# Designing an antibody Fv against hemolysin activation protein

The target is hemolysin activation protein from Enterobacterales: MKTKQQWLFQLRKCGTLATLETVAERIEKRLTAEERPTFWLATDHRRAEITMKKLYDTVPANVWRYVK

The starting Fv, with its heavy (HC) and light (LC) chains each numbered sequentially: VH: EVQLVESGGGLVQPGGSLRLSCATSGFTFSDFLMSWVRQPPGKALEWLGFIYSEESGETTEYSASVKGRFSISRDNSQSILYLQMNTLRAEDSATYYCARYYWTRAGRNYWGQGTSVTVSS VL: DIVMTQSPSSLAVSAGEKVTMSCKSSQSLLWSGNQRNFLAWYQQKPGQSPKLLIYWASIRESGVPDRFTGSGSGTDFTLTINGVQAEDLAVYYCKQNYGFPTFGGGTKLELK

Modelled complex:
């Protein structure tokens, strides 16, 4: 099973929210129910980075208000 | 398998306090935003608030209906979510659910089974 | 808070019929950043926790039958069940997560 960081590394190839959502939907469909929560954490992290136009090791709590 | 088990519900008098627990298993609890939701008998669901993950600082947010009276906390070492309810009123009578929450994907949730709270003289 | 209004409050239908139910929000749920509507539909069967059916207004959650269809945008949303089955008897809630999450009052689906 991939870690959150391994998924995040892959998802960092996505530069826009539209690309991220398309790629994430395709990956999610082939994941097991056990694998999905870690993948969703990584997807949310990358969504925050694209939204704020900044890379994060740890997404600060105050950023999540702007992430849709 | 993901499990969320609420406990600590019961009968309490108006003005009283109660602490609910949610024992979790099957996922890395400290990584997740967690939340509480309630449903009064025969009424709509009401989102109460949430607490951010450990890495995001474990800050909390609350609905206007409970802000100042309820507090959410977490014990990441034991994988337990808490709801402290103070100054209870009759309208706080409901089934209380804990939930694992994803803020940005339609608020996708995995729900517990609920614990019942009745506030009555 | 964003107010969610559902109608009707209840429906009685025969098995196999098509049903629609409405959810309206007090402000637009469409976010310009990704062009998604932050509206979800939940199903709650008696004695059970709510189950996610539809997210982003129109996307079915994994394992949800294709007889469930979500539609609409902005402030007006519809859930359609094409060919109601006995296991669909439930209360259906819409929920927004554009802001702090709020639920609609629910639409109860019953068999005639």
């Amino acid at each position: 099973m991939k870690t959150k960081q391994q998924w995040l590394f892959q998802l960092r190839k996505c530069g826009t929210l539209a690309t991220l959502e398309t790629v994430a939907e395709r990956i999610e469909k082939r994941l097991t129910a056990e694998e999905r929560p870690t993948f969703w954490l990584a997807t949310d992290h990358r969504r925050a980075e694209i939204t704020m136009k900044k890379l994060y090791d740890t997404v600060p709590a105050n950023v999540w208000r702007y992430v849709k | 398998e993901v499990q969320l088990v609420e406990s600590g519900g019961g009968l309490v008098q108006p003005g009283g306090s109660l602490r609910l627990s949610c024992a979790t298993s099957g996922f890395t609890f400290s990584d997740f935003l967690m939340s509480w939701v309630r449903q009064p008998p025969g009424k709509a669901l009401e989102w109460l608030g949430f607490i951010y993950s450990e890495e995001s600082g474990e800050t909390t947010e609350y609905s206007a209906s409970v802000k100042g009276r309820f507090s959410i906390s977490r014990d990441n070492s034991q994988s337990i979510l808490y709801l402290q309810m103070n100054t209870l009123r009759a309208e706080d009578s409901a089934t209380y659910y804990c939930a694992r929450y994803y803020w940005t994907r339609a608020g996708r949730n995995y729900w517990g089974q609920g614990t019942s709270v009745t506030v009555s003289s | 808070d964003i107010v969610m209004t559902q109608s009707p409050s209840s429906l009685a239908v025969s098995a196999g019929e098509k049903v629609t139910m409405s959810c309206k929000s007090s402000q637009s749920l469409l976010w310009s950043g990704n062009q998604r509507n932050f509206l979800a539909w939940y199903q709650q069967k008696p004695g059970q926790s709510p189950k996610l059916l539809i997210y982003w207004a129109s996307i079915r959650e994994s394992g949800v039958p294709d007889r469930f269809t979500g539609s609409g945008s902005g402030t007006d949303f519809t859930l359609t069940i094409n060919g109601v089955q006995a296991e669909d008897l439930a209360v259906y809630y819409c929920k927004q997560n554009y802001g702090f999450p709020t639920f609609g009052g629910g639409t109860k689906l019953e068999l005639k």

All structures and binding effects here come from computation, not measurement.

## HC Y52W, LC Y55Q and LC N97D

HC Y52, in CDR-H2, rests against target W64. Neither LC Y55, in the framework, nor LC N97, in CDR-L3, has a lasting contact with the target. Once these mutations are in place, the Fv is predicted to bind much more tightly, and the mutant becomes the current lead.

The larger ring of HC W52 covers target A61 as well as W64, while the new LC residues still make no stable contact. In CDR-H3, HC W103 gains hydrogen bonds to the backbone of target W64 and V67, and HC R105 trades its salt bridge with target E28 for one with E21. LC W56 loses contact with target E21. Broader packing by the indole is a plausible cause, but the three mutations share the credit.

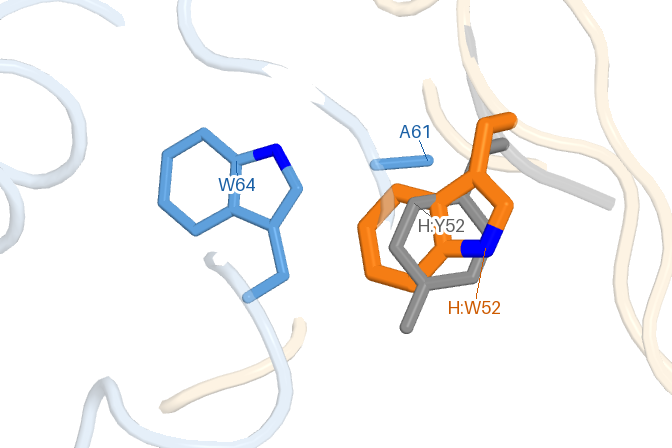
HC Y52W beside target A61 and W64, with the old side chain in gray, the new one in orange and target residues in blue. Each close-up shows one of several predicted models, with close polar atoms joined by dashes; some don't hold up in repeat predictions, and the text doesn't count them.

## HC Y102L

HC Y102, in CDR-H3, lies against target W40. The change to leucine seems to hurt predicted binding badly, so the tyrosine stays.

The mutant has no reliable modelled placement on the target. Leucine is hydrophobic but has no flat ring or hydroxyl, which suggests that a greasy side chain is not enough beside this tryptophan.

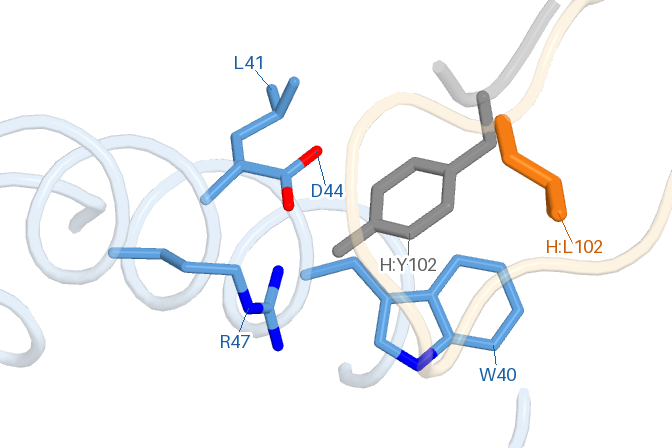
HC Y102L laid onto the lead's pose, with target W40, L41, D44 and R47.

## HC Y102G

Glycine at the same position removes the whole side chain that meets target W40. Predicted affinity falls far below that of the current lead.

Again the binding geometry is uncertain. Glycine probably leaves a gap and also makes CDR-H3 more flexible, raising the cost of ordering the loop.

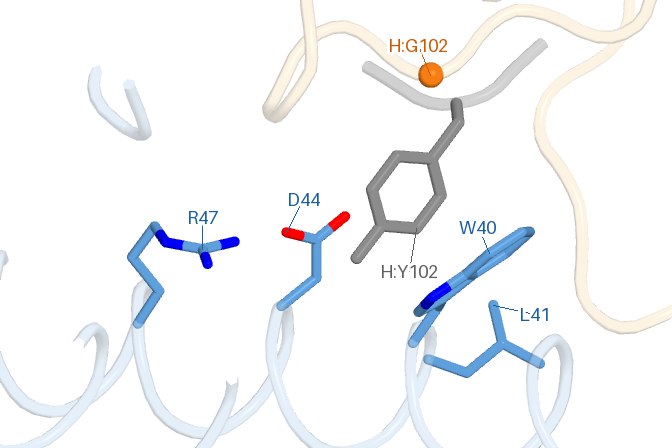
HC Y102G superimposed on the lead's pose, near target W40, L41, D44 and R47.

## HC R100M

HC R100, near the start of CDR-H3, only grazes target P37. With methionine there, the Fv is expected to bind much more loosely, and the arginine is kept.

No dependable complex emerges, and so faint a contact does not explain the loss. The arginine may support the loop through polar interactions that methionine cannot make.

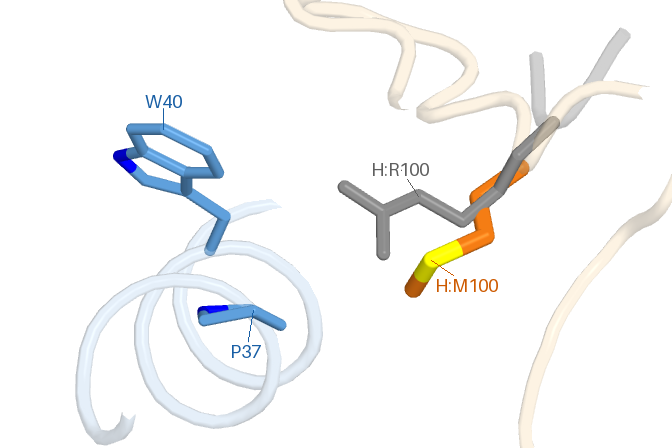
HC R100M near target P37 and W40.

## HC F32E

HC F32, in CDR-H1, sits on target P37 and L41, a turn apart on one helix. The change to glutamate appears very harmful to computed binding and is dropped.

The Fv can no longer be placed with confidence. A carboxylate against proline and leucine would have to shed water without gaining a polar partner, a likely source of the penalty.

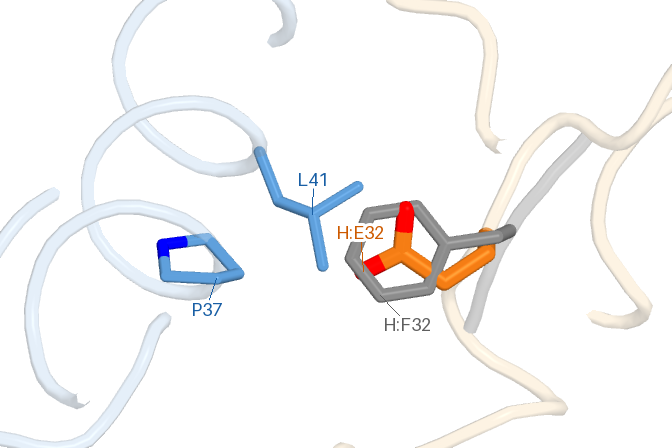
HC F32E with target P37 and L41.

## HC F32Y

Tyrosine adds a hydroxyl to the ring that covers target P37 and L41. Predicted affinity declines from the current lead, which stands.

HC Y32 holds on to target L41 but loses P37. HC Y102 replaces HC D31 against target L41, and HC W103 gains contacts with target D44 and V67, without making up the difference. The hydroxyl may fit poorly on this nonpolar patch and displace the ring.

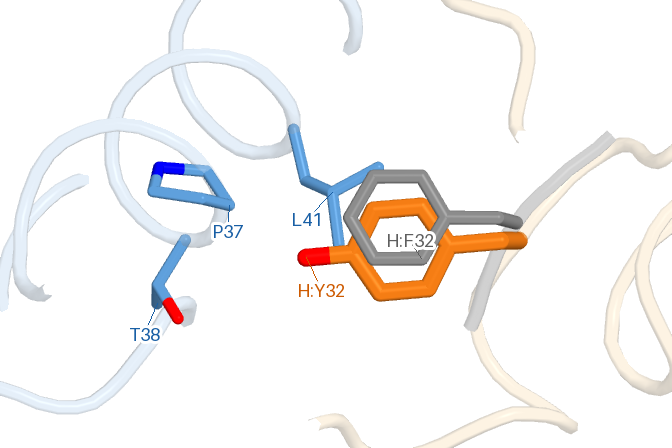
HC F32Y with target P37, T38 and L41.

## LC R36S

In the current lead, LC R36 of CDR-L1 just brushes target E21. Once it becomes serine, the Fv is predicted to bind far more weakly, so the arginine remains.

There is no trustworthy structure for this mutant, and the old contact explains little. Target E21, E25 and E28 form an acidic stripe along a helix, so the positive charge may matter at longer range.

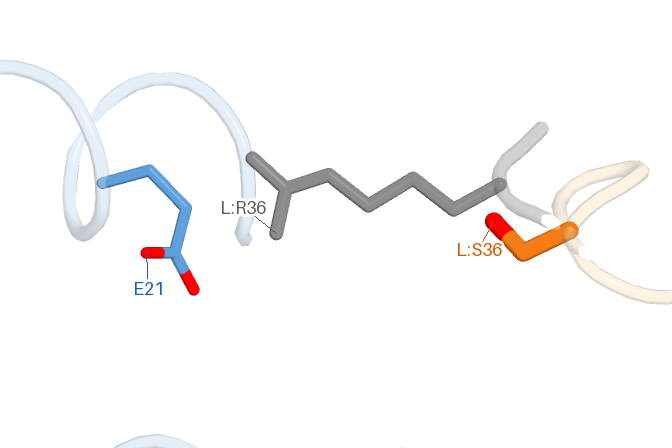
LC R36S beside target E21.

## HC D31I, HC W103M and HC R105K

HC D31, in CDR-H1, touches target L41. HC W103 leans on target W64 and hydrogen-bonds to the backbone of W64 and V67, while HC R105 pairs with target E21, close to the like-charged target R47. Together, the changes seem to damage predicted binding severely, and none is kept.

The modelled complex is too uncertain to show new contacts. Methionine lacks the indole NH that can donate to a backbone carbonyl, which makes HC W103M a suspect, though its effect is not isolated.

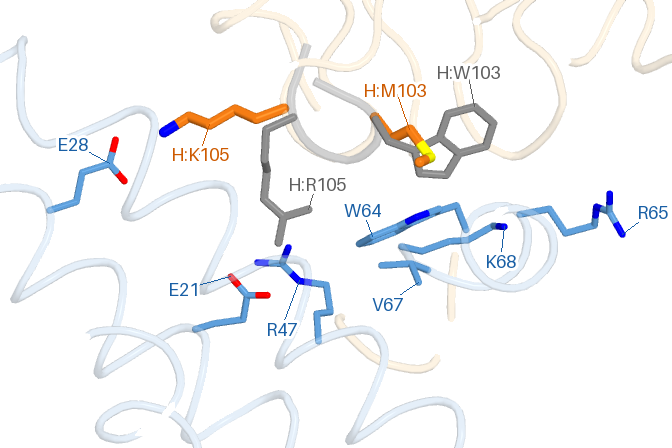
HC R105K and HC W103M among target residues including E21, R47, W64 and V67.

## HC F32N, HC E55Y and HC Y102K

HC F32 covers target P37 and L41, and HC Y102 meets target W40. HC E55, in CDR-H2, forms a salt bridge with target K4 and touches T58. Computed affinity drops steeply, leaving the current lead unchanged.

No convincing binding mode is found. The mutant puts polar side chains in place of two aromatic ones and removes the charge facing target K4, any of which could contribute.

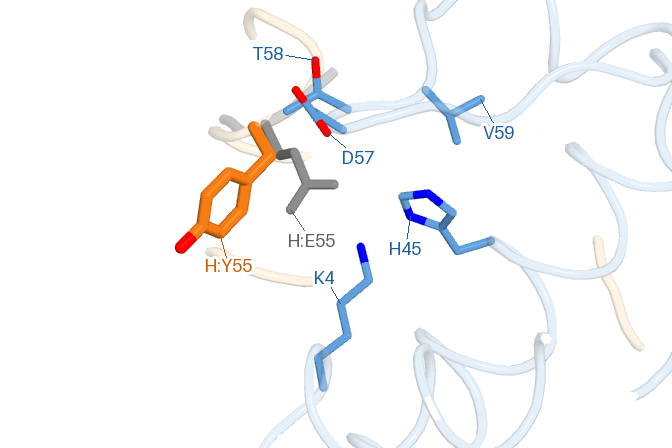
HC E55Y laid onto the lead's pose, with target K4, H45, D57, T58 and V59.

## HC R105A

HC R105 has mixed surroundings, with attraction to target E21 and repulsion from target R47. With alanine in its place, the Fv is predicted to bind more loosely, and the mutation is set aside.

HC A105 scarcely reaches target D44. The backbones of HC W103 and T104 gain hydrogen bonds to that aspartate, and HC W103 settles against target V67, while HC D31 leaves target L41. The loss could reflect the missing salt bridge or simply the absence of a long polar side chain.

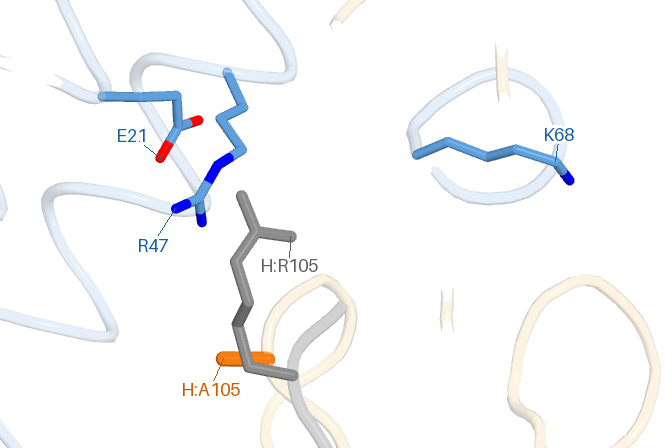
HC R105A with target E21, R47 and K68.

## HC W52Y, HC S56K and HC A106P

In CDR-H2, HC W52 covers target A61 and W64, and HC S56 hydrogen-bonds to target W64 and the V59 backbone. HC A106, in CDR-H3, has no persistent target contact. The combination seems to weaken modelled binding and is not carried forward.

The Fv shifts on the target. HC K56 forms a salt bridge with target D44 and lies against W64, HC Y52 touches only target W64, and HC P106 gains no partner. HC F32 moves from target L41 to W40, HC E55 leaves target T58, and HC W103 loses its bond to the target W64 backbone. The new ion pair apparently does not repay this disruption, though no single mutation can be blamed.

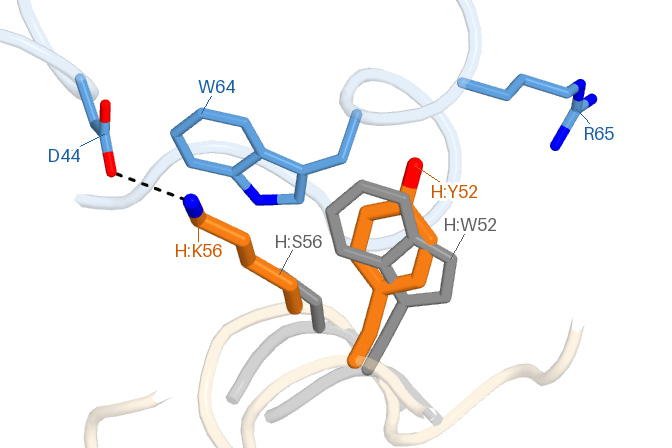
HC S56K and HC W52Y with target D44, W64 and R65, the old binder laid onto the new pose.

## HC T104E

HC T104, in CDR-H3, hydrogen-bonds to target D44 and R47 and nestles among those residues, V67 and K68. With glutamate, predicted affinity is far below the current lead's, so the threonine stays.

The mutant lacks a well-defined pose. Glutamate might pair with target R47, but it is probably too long for this snug site and would bring negative charge up to target D44.

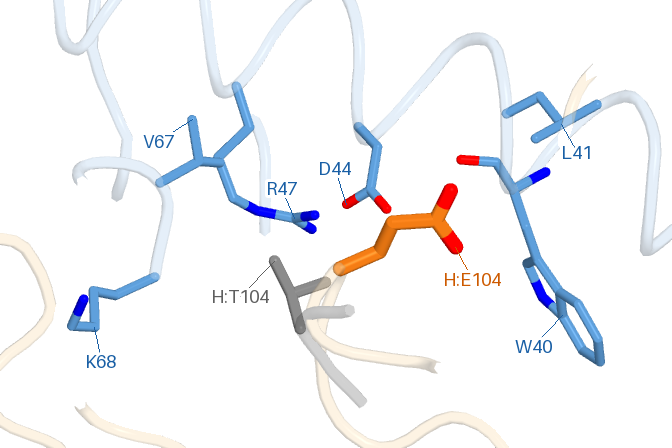
HC T104E overlaid on the lead's pose, among target residues including D44, R47, V67 and K68.

## HC W52Y, HC W103Y and LC F38Y

HC W52 contacts target A61 and W64, HC W103 binds the backbone of target W64 and V67, and LC F38, in CDR-L1, lies against target K68. Once all three are tyrosine, the Fv is expected to bind less tightly, and the current lead holds.

HC Y52 loses target A61. HC Y103 touches target D44 and W64 and bonds to D44 through its own backbone, but lacks the tryptophan's hydrogen bonds. LC Y38 adds a bond to the target K68 backbone, while HC R105 loses its salt bridge with target E21. Giving up the indoles may outweigh the new bonds, but the effects cannot be separated.

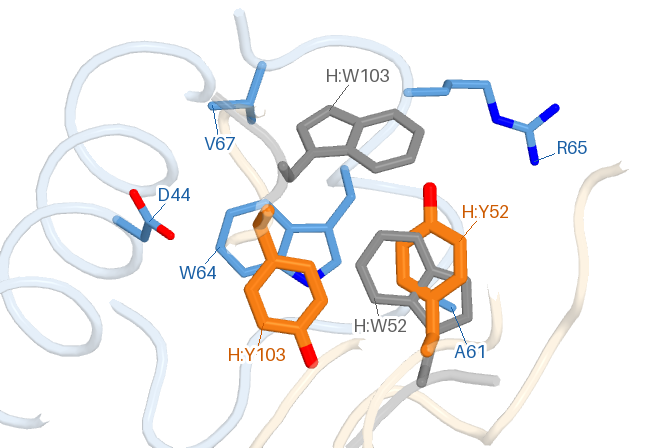
HC W103Y and HC W52Y with target D44, A61, W64, R65 and V67.

## HC F32W

Tryptophan replaces the phenylalanine that rests on target P37 and L41. The change seems to help predicted binding, and this mutant becomes the current lead.

HC W32 keeps the same partners, and HC R105 gains a hydrogen bond to the backbone of target K68. The indole probably covers the patch with a broader, mostly nonpolar face, without tyrosine's projecting hydroxyl or glutamate's charge.

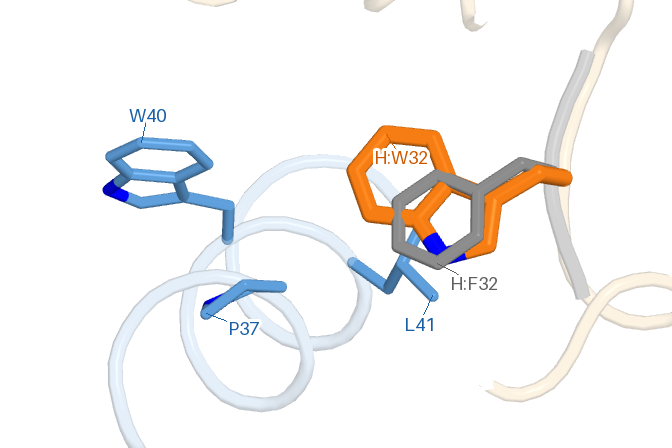
HC F32W with target P37, W40 and L41.

## HC W32V

Valine now replaces the new tryptophan over target P37 and L41. Computed affinity declines sharply from the current lead, and the tryptophan is retained.

The prediction does not settle on a credible complex. Valine is nonpolar but short and branched, so it probably cannot span the patch as a ring does.

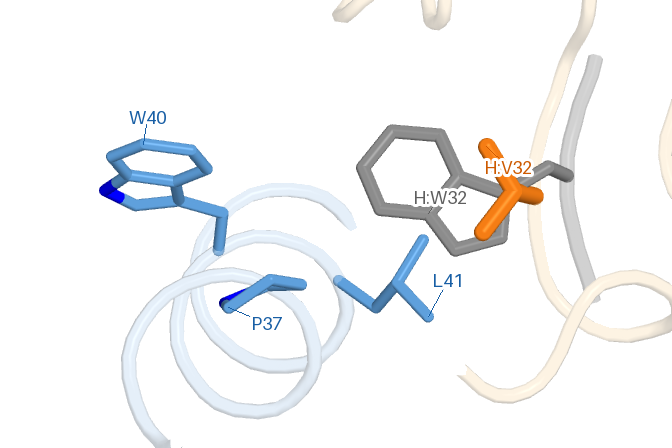
HC W32V with target P37, W40 and L41.

## HC R105Q

HC R105 now pairs with target E21 and bonds to the target K68 backbone, still close to target R47. With glutamine there, the Fv is predicted to bind about as before, and the current lead keeps its arginine.

HC Q105 makes no lasting target contact, so the salt bridge looks dispensable. Relief from repulsion by target R47 may offset the lost attractions. Alanine also removes the charge yet fares worse in the earlier lead, hinting that length or polarity matters in a way the contacts do not show.

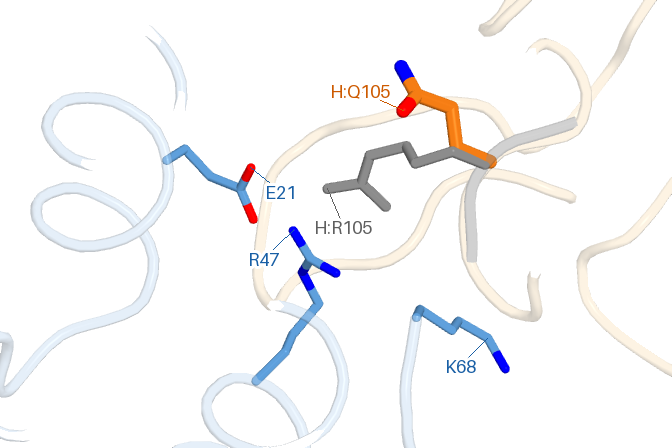
HC R105Q with target E21, R47 and K68.

## HC S56A, HC T104V and HC R105L

All three original residues have polar partners: HC S56 has target W64 and the V59 backbone, HC T104 has target D44 and R47, and HC R105 has target E21 and the K68 backbone. The nonpolar replacements appear to cost a great deal of predicted affinity and are discarded.

The mutant's position on the target is unresolved. Valine nearly matches threonine in shape but offers no hydroxyl to target D44 and R47. That is a plausible cause, although the alanine and leucine may matter too.

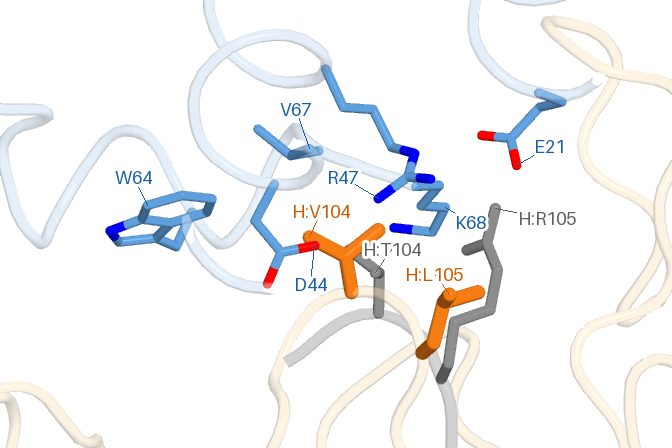
HC T104V and HC R105L with target E21, D44, R47, W64, V67 and K68.

## LC F38E

LC F38 lies against K68, the last residue of the target sequence. With glutamate there, predicted affinity improves on the current lead, and the mutation is carried forward.

LC E38 still touches target K68. LC W31 gains contact with target Y66, and the backbone of LC D97 now hydrogen-bonds to target K68. A negative charge plausibly suits the neighboring lysine, although no salt bridge between them appears in the model.

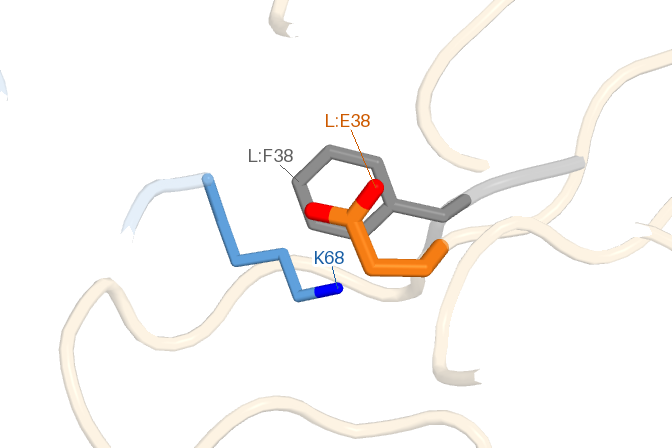
LC F38E beside target K68.

## The final design

The best design overall carries HC F32W, HC Y52W, LC F38E, LC Y55Q and LC N97D: VH: EVQLVESGGGLVQPGGSLRLSCATSGFTFSDWLMSWVRQPPGKALEWLGFIWSEESGETTEYSASVKGRFSISRDNSQSILYLQMNTLRAEDSATYYCARYYWTRAGRNYWGQGTSVTVSS VL: DIVMTQSPSSLAVSAGEKVTMSCKSSQSLLWSGNQRNELAWYQQKPGQSPKLLIQWASIRESGVPDRFTGSGSGTDFTLTINGVQAEDLAVYYCKQDYGFPTFGGGTKLELK

It is predicted to bind far better than the starting Fv, and its interface is modelled with confidence.

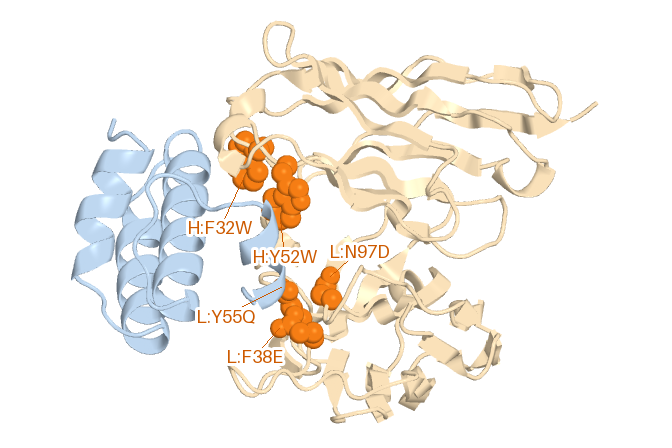
The final complex, with the target in pale blue, the Fv in pale orange and side chains that differ from the start as orange spheres.

## What this target wants from a binder

The predictions favor large aromatic side chains on the target's hydrophobic helical surfaces. Over target P37 and L41, HC position 32 does best with tryptophan, then phenylalanine; tyrosine is poorer, and valine and glutamate much poorer. Against target W40, neither leucine nor glycine can replace HC Y102, which in the final model also hydrogen-bonds to target D44 and the W40 backbone. Around target W64, the favored residues are HC W52 for packing and HC W103 for bonds to the target backbone, though that evidence comes from combined mutations.

At the polar sites, the predictions favor small hydroxyl side chains, with HC T104 at target D44 and R47 and, less certainly, HC S56 at the target V59 backbone. Beside target K68, they prefer glutamate to phenylalanine at LC position 38. Salt bridges from HC E55 to target K4 and from HC R108 to target E28 are present in the final model but are never tested alone.

The changes to avoid, on these predictions, are shrinking the aromatic residues, putting an acid at HC position 32 or 104, and treating a faint contact as a sign that a residue is expendable. HC R100 and LC R36 hardly meet the target, yet the replacements tried are very costly, whereas the salt-bridged HC R105 gives way to glutamine with little predicted effect.